Interviewer: The target is a glutaredoxin from Chloroflexota: MPAVSTPLPELILYARPGCHLCDEARGAIELVLADRRRRGLSVPTVVERDIEADPELHRRFLERIPVVELGTARLELATSVARLRRLLADVLDDVDAPAPV

The starting binder is a nanobody: QVQLQESGGGSVQPGGSLTLSCAASGYISSNRPMGWFRQAPGKENEGVAAIFLRNGTATYADSVKGRFTISRDNAKDTVYLRMNSLKPEDTAIYYCASFFVYHDPDAEDNYWGQGTQVTVSS

Backbone model:
Amino acid sequence: MPAVSTPLPELILYARPGCHLCDEARGAIELVLADRRRRGLSVPTVVERDIEADPELHRRFLERIPVVELGTARLELATSVARLRRLLADVLDDVDAPAPV
Amino acid sequence: QVQLQESGGGSVQPGGSLTLSCAASGYISSNRPMGWFRQAPGKENEGVAAIFLRNGTATYADSVKGRFTISRDNAKDTVYLRMNSLKPEDTAIYYCASFFVYHDPDAEDNYWGQGTQVTVSS
């Protein structure tokens, strides 16, 4: 192990069953992750959250899904391959020093 | 060992159509997602379309939605990208890929083609 780094944040997809835009987001995420894997860039673990299983999430996100959250960054209506690629690059690539506080 | 070979690229005028094909020269499990990526001169790489095995869903970049159609012939391990209503902005090198990262981040085998040029100009 040449270096110890900060653990990657999870890529959280907020979605619900029967959501066509959420299917588009899942596909867009897969395209972005596959490209990053080919380039040798970091690839976060994807975790899905069903907003219908949590009333607070339902209230917050019903009109905004699919929502992608990565670290402190958020992208609503996250179906754009280009925007998702930029989100991951901004959060995961060229990160400032490990202790920016 | 799997190799992906694209074909069908070329030059067309705006409004024209092309169909790209991607054939595997080895075994690819029918449950692996496959898709297309492109890189235009001076622009960043972009995922264009993917087809997933779990529910057969196809996903498209916004810029090609309604104009491009991805399909898969699992019996031949071949993926097609039918491109209609082509615009100069679609000019790029198009890459076929077989990948399985979303559902198995530990998967080590992702396969990429060499690319085929698509040029849309008058």

Where do they meet?

Designer: Mostly along the target helix from D23 to R38. The binder's CDR2 loop lies near its beginning, and framework residues contact target L31, D35 and R38. CDR3 covers the area around target E30 and reaches V46 and E48 on a neighbouring strand. Numbering is sequential along each chain, with no antibody scheme. All structures and binding effects here come from computation, not measurement.

Interviewer: What happens with F to Y at position 52 and Y to V at position 102 of the binder?

Designer: F52 in CDR2 has no steady contact. Y102 in CDR3 rests against target R26, I29, E30 and V46, hydrogen bonding to E48 and, through a backbone contact, to E30. Predicted binding is greatly reduced, and no reliable pose emerges. Valine probably cannot replace the ring's broad contact, though either swap could contribute.

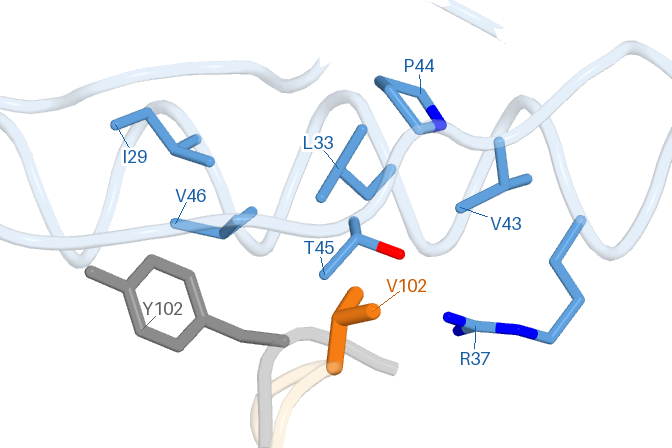
Y to V at position 102 near target I29, L33 and V46, with the old side chain gray, the new one orange and target residues blue. Each close-up shows one of several predicted models, with close polar atoms joined by dashes; the text follows the consensus of the predictions, so the two can differ.

Interviewer: And F to K at position 99?

Designer: This CDR3 ring lies on target E30, L31 and A34. The modelled interaction gets much weaker, leaving the binder's placement uncertain. Despite the nearby glutamate, this largely nonpolar patch seems poorly suited to a charge.

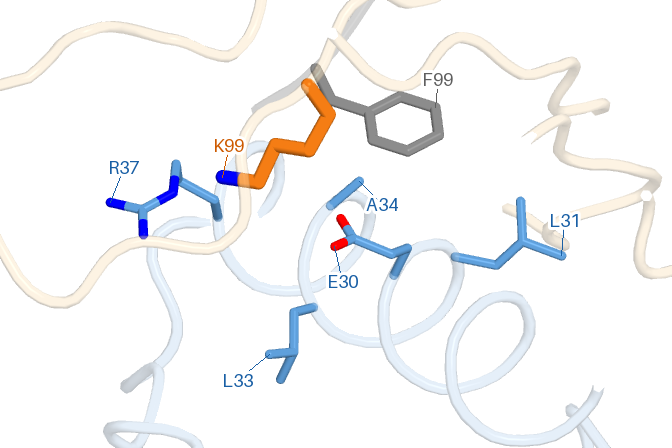
F to K at position 99, beside target E30, L31 and A34.

Interviewer: How about N to S at position 110?

Designer: N110, late in CDR3, only grazes target R37. Predicted binding is improved, making this the best design so far. Serine's contact is just as faint, so the contacts do not explain the gain.

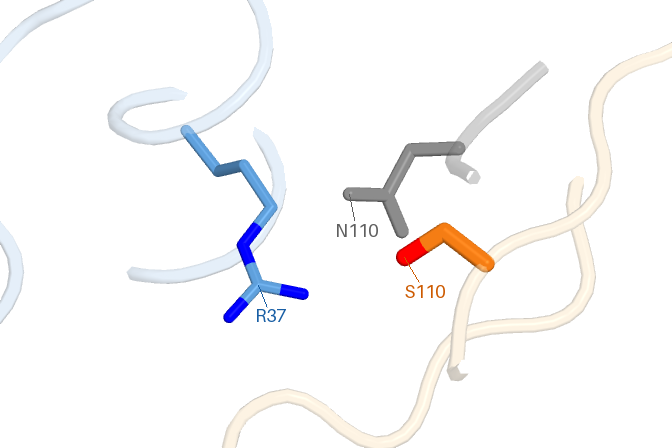
N to S at position 110, beside target R37.

Interviewer: On that design, what does F to S at position 100 do?

Designer: F100 in CDR3 just brushes target E30. The modelled interaction gets weaker, so phenylalanine stays. Serine finds no steady partner; perhaps the ring helps shape the loop.

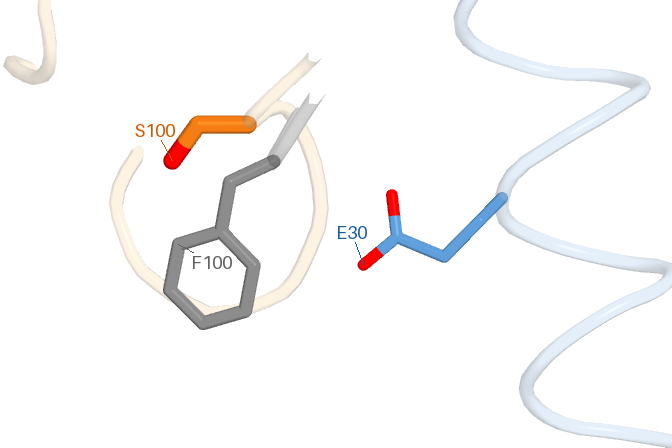
F to S at position 100, near target E30.

Interviewer: What about H to L at position 103?

Designer: This CDR3 histidine has no lasting contact with the target. Predicted binding is reduced, and the swap is dropped. The variant cannot be placed reliably, and no lost contact accounts for that.

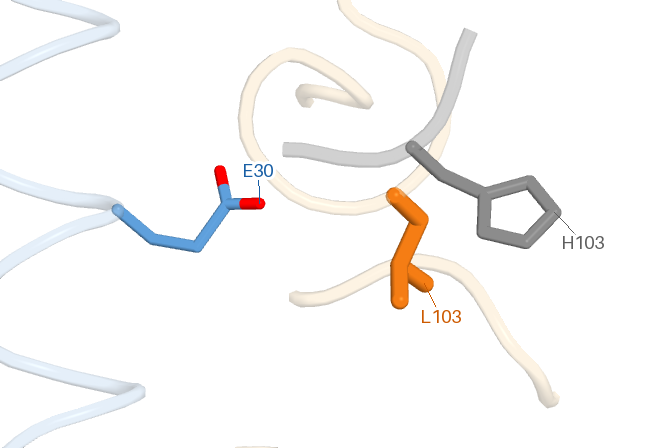
H to L at position 103, near target E30.

Interviewer: Suppose T to R at position 57 comes with S to D at position 110?

Designer: T57 in CDR2 sits against target D23, while S110 grazes target R37. The modelled interaction gets stronger, and both swaps carry forward. R57 forms a salt bridge with target D23, and D110 forms another with target R37. Binder F100 also gains packing and a backbone hydrogen bond with that arginine. Matching charges at both ends of the helix plausibly helps, though neither swap can be credited alone.

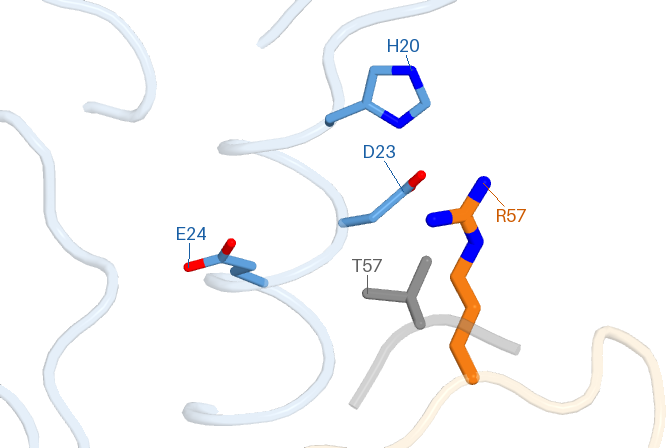
T to R at position 57, with target H20, D23 and E24.

Interviewer: What follows from T to G at position 59 and F to L at position 99?

Designer: T59 in CDR2 now touches target G27 and L31, and F99 covers target E30 and A34. Predicted binding is sharply reduced, with no trustworthy pose. Both swaps remove bulk facing the helix, and glycine may also loosen the binder's backbone.

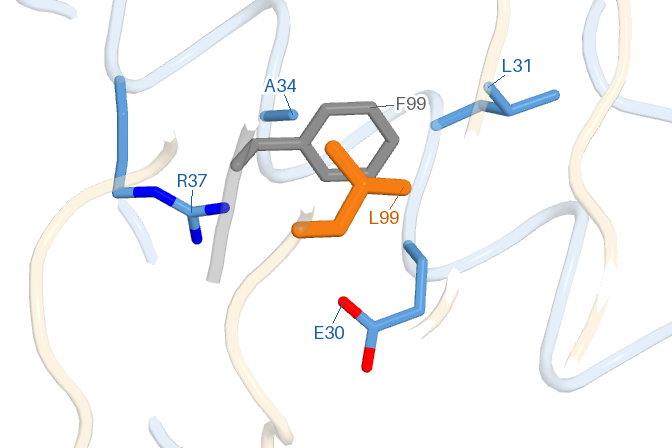
F to L at position 99, with target E30, L31 and A34.

Interviewer: And Y to E at position 102 with D to G at position 110?

Designer: Y102 lies against target I29, E30, L33 and V46 and bonds to E30 and E48; D110 pairs with target R37. The modelled interaction becomes far weaker, and its geometry is uncertain. Glycine cannot keep the salt bridge, and glutamate probably suffers near two target acids.

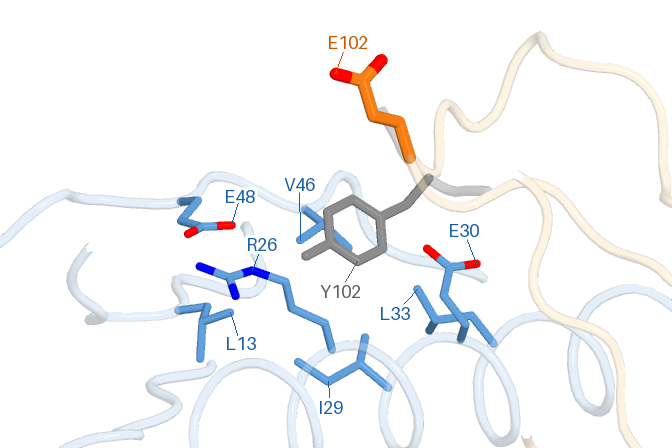
Y to E at position 102, among target I29, E30, V46 and E48.

Interviewer: How does T to S at position 59 fare with F to N at position 100?

Designer: T59 meets target G27 and L31, and F100 has its packing and backbone bond with target R37. Together the swaps reduce predicted binding. S59 keeps target G27 and bonds to the backbone of E24 but leaves L31, while N100 only skims target E30 and R37. The new bond apparently does not repay those losses.

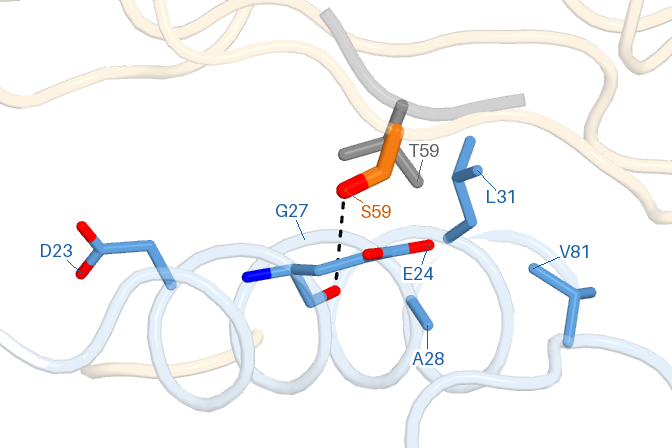
T to S at position 59, with target E24, G27 and L31.

Interviewer: What of A to T at position 58 plus H to L at position 103?

Designer: Neither A58 in CDR2 nor H103 contacts the target steadily. Predicted binding is improved, giving a new best design so far. T58 still has no steady partner, L103 lightly touches target E30 and E48, and binder D62 gains a hydrogen bond to the backbone of target V81. The same leucine was unfavorable alone in an earlier design, so T58 or the intervening swaps may matter. The contacts do not settle which.

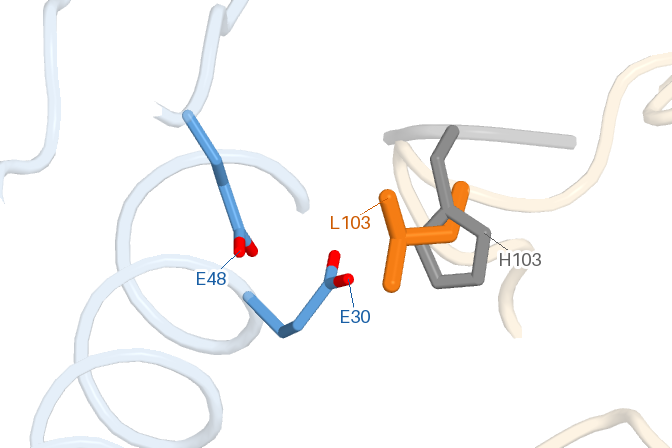
H to L at position 103, with target E30 and E48.

Interviewer: What about F to L at position 100 and D to A at position 110?

Designer: Both old residues hold target R37, F100 by packing and a backbone bond, D110 by charge. The modelled interaction gets much weaker, without a dependable pose. Alanine cannot form a salt bridge, and leucine may support the arginine less well than a flat ring.

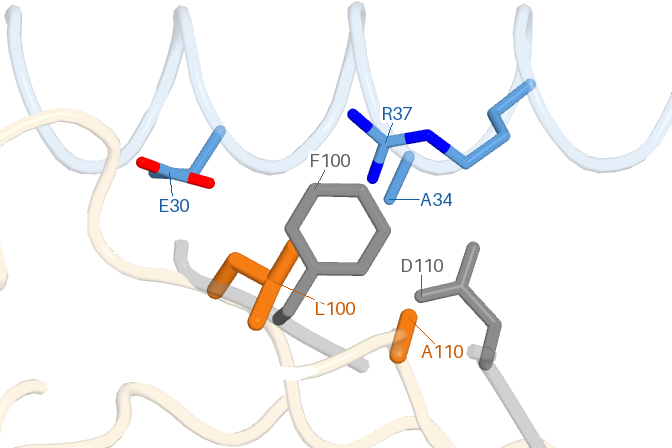
F to L at position 100 and D to A at position 110, with target E30, A34 and R37.

Interviewer: And F to K at position 99 alongside Y to N at position 102?

Designer: F99 covers target E30 and A34, while Y102 spans the target's helix and strand. Predicted binding is greatly reduced, and the binder has no clear placement. That lysine was already damaging alone, and losing a second ring probably adds to the problem.

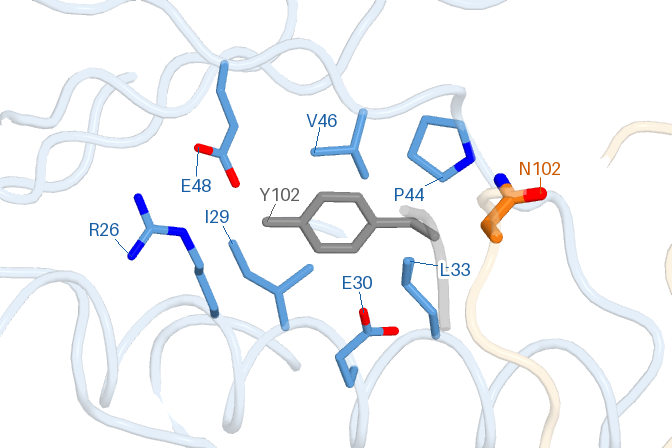
Y to N at position 102, with the variant laid onto the earlier design's pose near target I29, E30, V46 and E48.

Interviewer: What comes of P to L at position 33 and V to T at position 101?

Designer: P33 in CDR1 has no steady contact at this stage, and V101 in CDR3 leans on target E30. The modelled interaction gets stronger, and both swaps join the best design so far. Binder L33 now presses against target E30, while T101 hydrogen bonds to it. Threonine is about valine's size but offers a hydroxyl, which should suit a carboxylate, and leucine reaches farther than proline. Either or both could explain the gain.

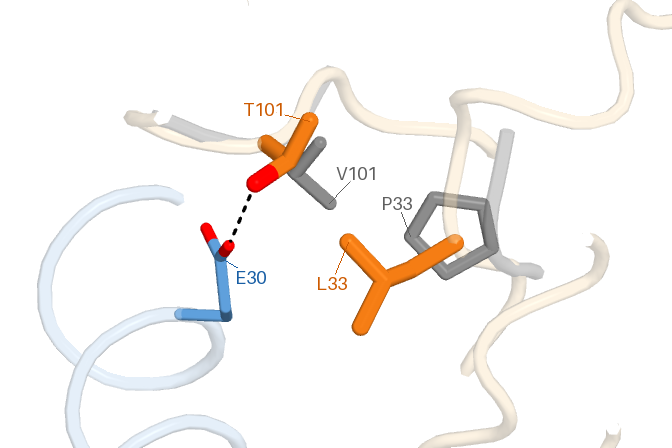
V to T at position 101 and P to L at position 33, around target E30.

Interviewer: How about R to S at position 57 with T to L at position 59?

Designer: R57 makes the salt bridge to target D23, and T59 sits over target G27. This variant has reduced predicted binding. S57 hardly reaches target D23, while L59 spreads across target E24, G27 and A28. The wider packing seems not to compensate for the lost charge pair, or may itself fit poorly.

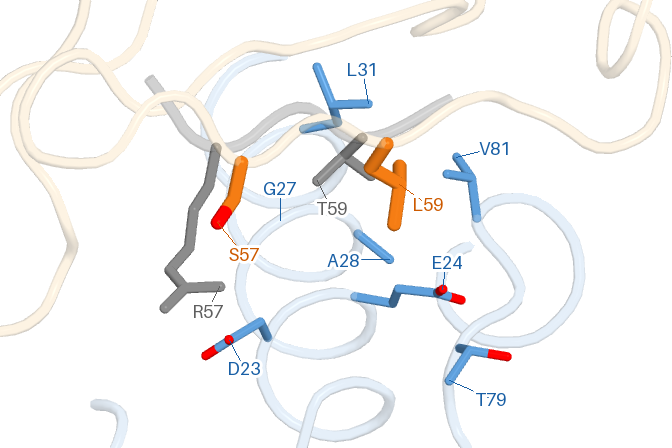
T to L at position 59 and R to S at position 57, with target D23, E24, G27 and A28.

Interviewer: And L to H at position 33 with Y to F at position 102?

Designer: Binder L33 touches target E30. Y102 nestles among target I29, E30, L33, V46 and E48, bonding to both glutamates. Predicted binding is much reduced. H33 still meets target E30, and F102 keeps much of the packing and the backbone bond, but loses the bond to target E48. That suggests the tyrosine hydroxyl matters, although histidine may share the blame.

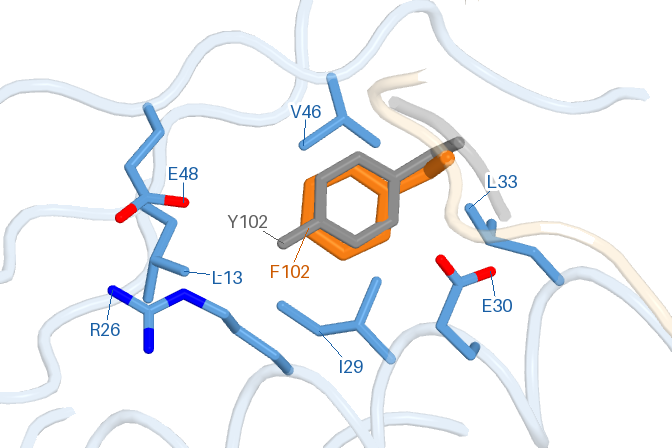
Y to F at position 102, among target R26, I29, E30, V46 and E48.

Interviewer: What if L to H at position 33 comes with Y to S at position 102?

Designer: Again the leucine starts on target E30, and the tyrosine reaches across to target V46 and E48. The modelled interaction gets far weaker, and the pose shifts. H33 touches target E30 and S102 hydrogen bonds to it, but the ring's packing is gone. A hydroxyl on so short a side chain appears insufficient.

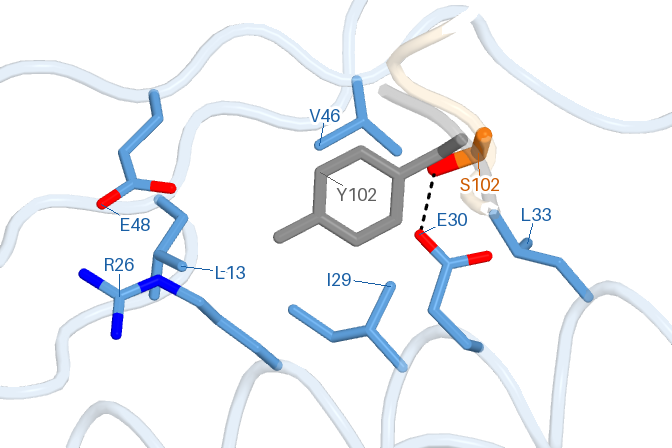
Y to S at position 102, with target I29, E30, V46 and E48.

Interviewer: What happens with T to V at position 101 and Y to E at position 102?

Designer: Both old residues hydrogen bond to target E30, and Y102 also holds the target strand. Predicted binding is heavily reduced. V101 only grazes target E30, and E102 has no steady contact, plausibly because the target's acids repel it. Binder F52 gains contacts with target R26 and G27, without rescuing the variant.

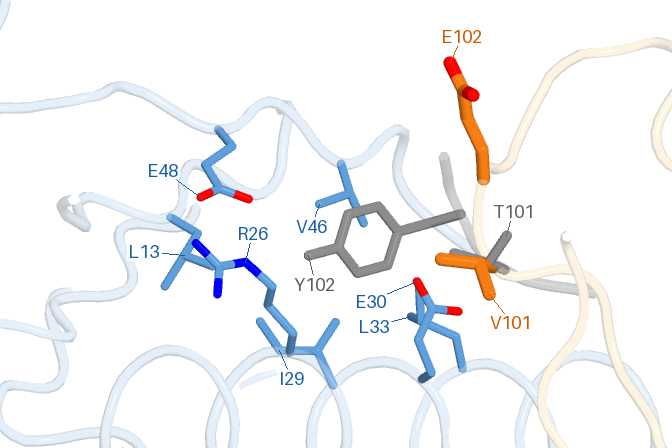
Y to E at position 102 and T to V at position 101, with target E30, V46 and E48.

Interviewer: And T to K at position 59 alone?

Designer: T59 lies against target G27. The modelled interaction becomes much weaker, and no convincing pose remains. Glycine lets the binder approach the helix closely, so a long, charged side chain may be hard to accommodate there.

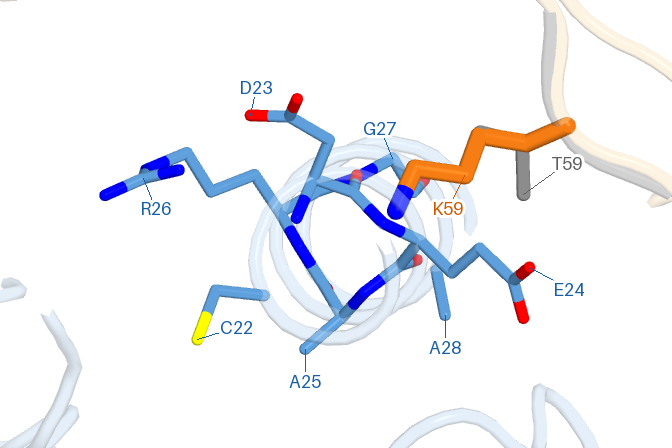
T to K at position 59, with the variant laid onto the earlier design's pose near target D23, E24 and G27.

Interviewer: What about T to I at position 101 with Y to D at position 102?

Designer: T101 bonds to target E30, and Y102 packs between helix and strand, bonding to target E30 and E48. Predicted binding is reduced. I101 scarcely meets target E30, and D102 has no stable partner. Lost bonds, lost packing and like charges are probable causes, but the contacts do not explain why this costs less than the valine and glutamate pair.

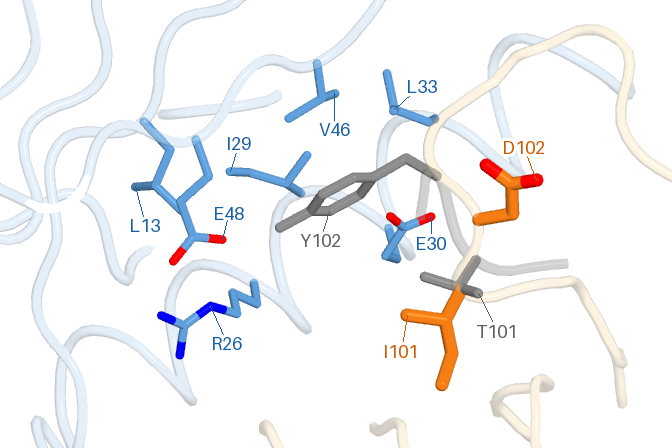
Y to D at position 102 and T to I at position 101, with target E30, V46 and E48.

Interviewer: Which design is best overall?

Designer: The one carrying P to L at position 33, T to R at position 57, A to T at position 58, V to T at position 101, H to L at position 103 and, by way of serine, N to D at position 110. Its predicted binding is greatly improved over the start, and its interface is modelled with confidence.

Its sequence is: QVQLQESGGGSVQPGGSLTLSCAASGYISSNRLMGWFRQAPGKENEGVAAIFLRNGRTTYADSVKGRFTISRDNAKDTVYLRMNSLKPEDTAIYYCASFFTYLDPDAEDDYWGQGTQVTVSS

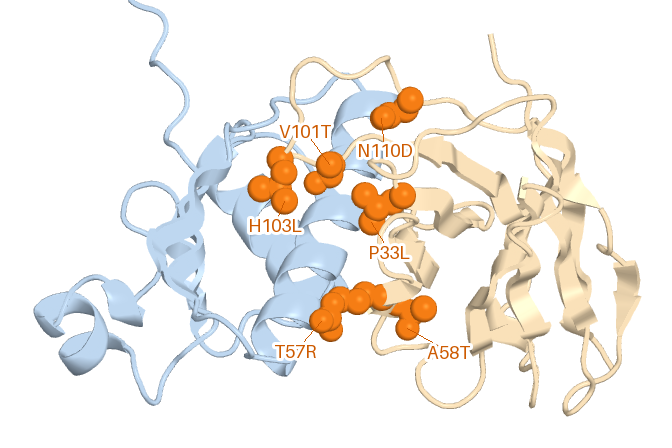
The whole final complex, with the target pale blue, the binder pale orange and side chains that differ from the start as orange spheres.

Interviewer: What does this target want from a binder?

Designer: The predictions favor opposite charges at the ends of the helix: arginine at binder position 57 for target D23, and aspartate at 110 for target R37. Between them, they favor phenylalanine at 99 over target E30 and A34, phenylalanine at 100 against target R37, and tyrosine at 102, with a ring to pack and a hydroxyl for target E48. Every variant lacking that tyrosine fares worse, though each also carries another swap.

Around target E30, the favored pair is leucine at 33 for packing and threonine at 101 for a hydrogen bond. A compact threonine at 59 suits target G27. The binder's framework adds F37 over target L31, N45 at target D35 and W112 at target R38, though no swap tests these.

The predictions argue against lysine at 59 or 99, small polar residues at 100, acidic or small residues at 102, and combinations that give up either of those salt bridges.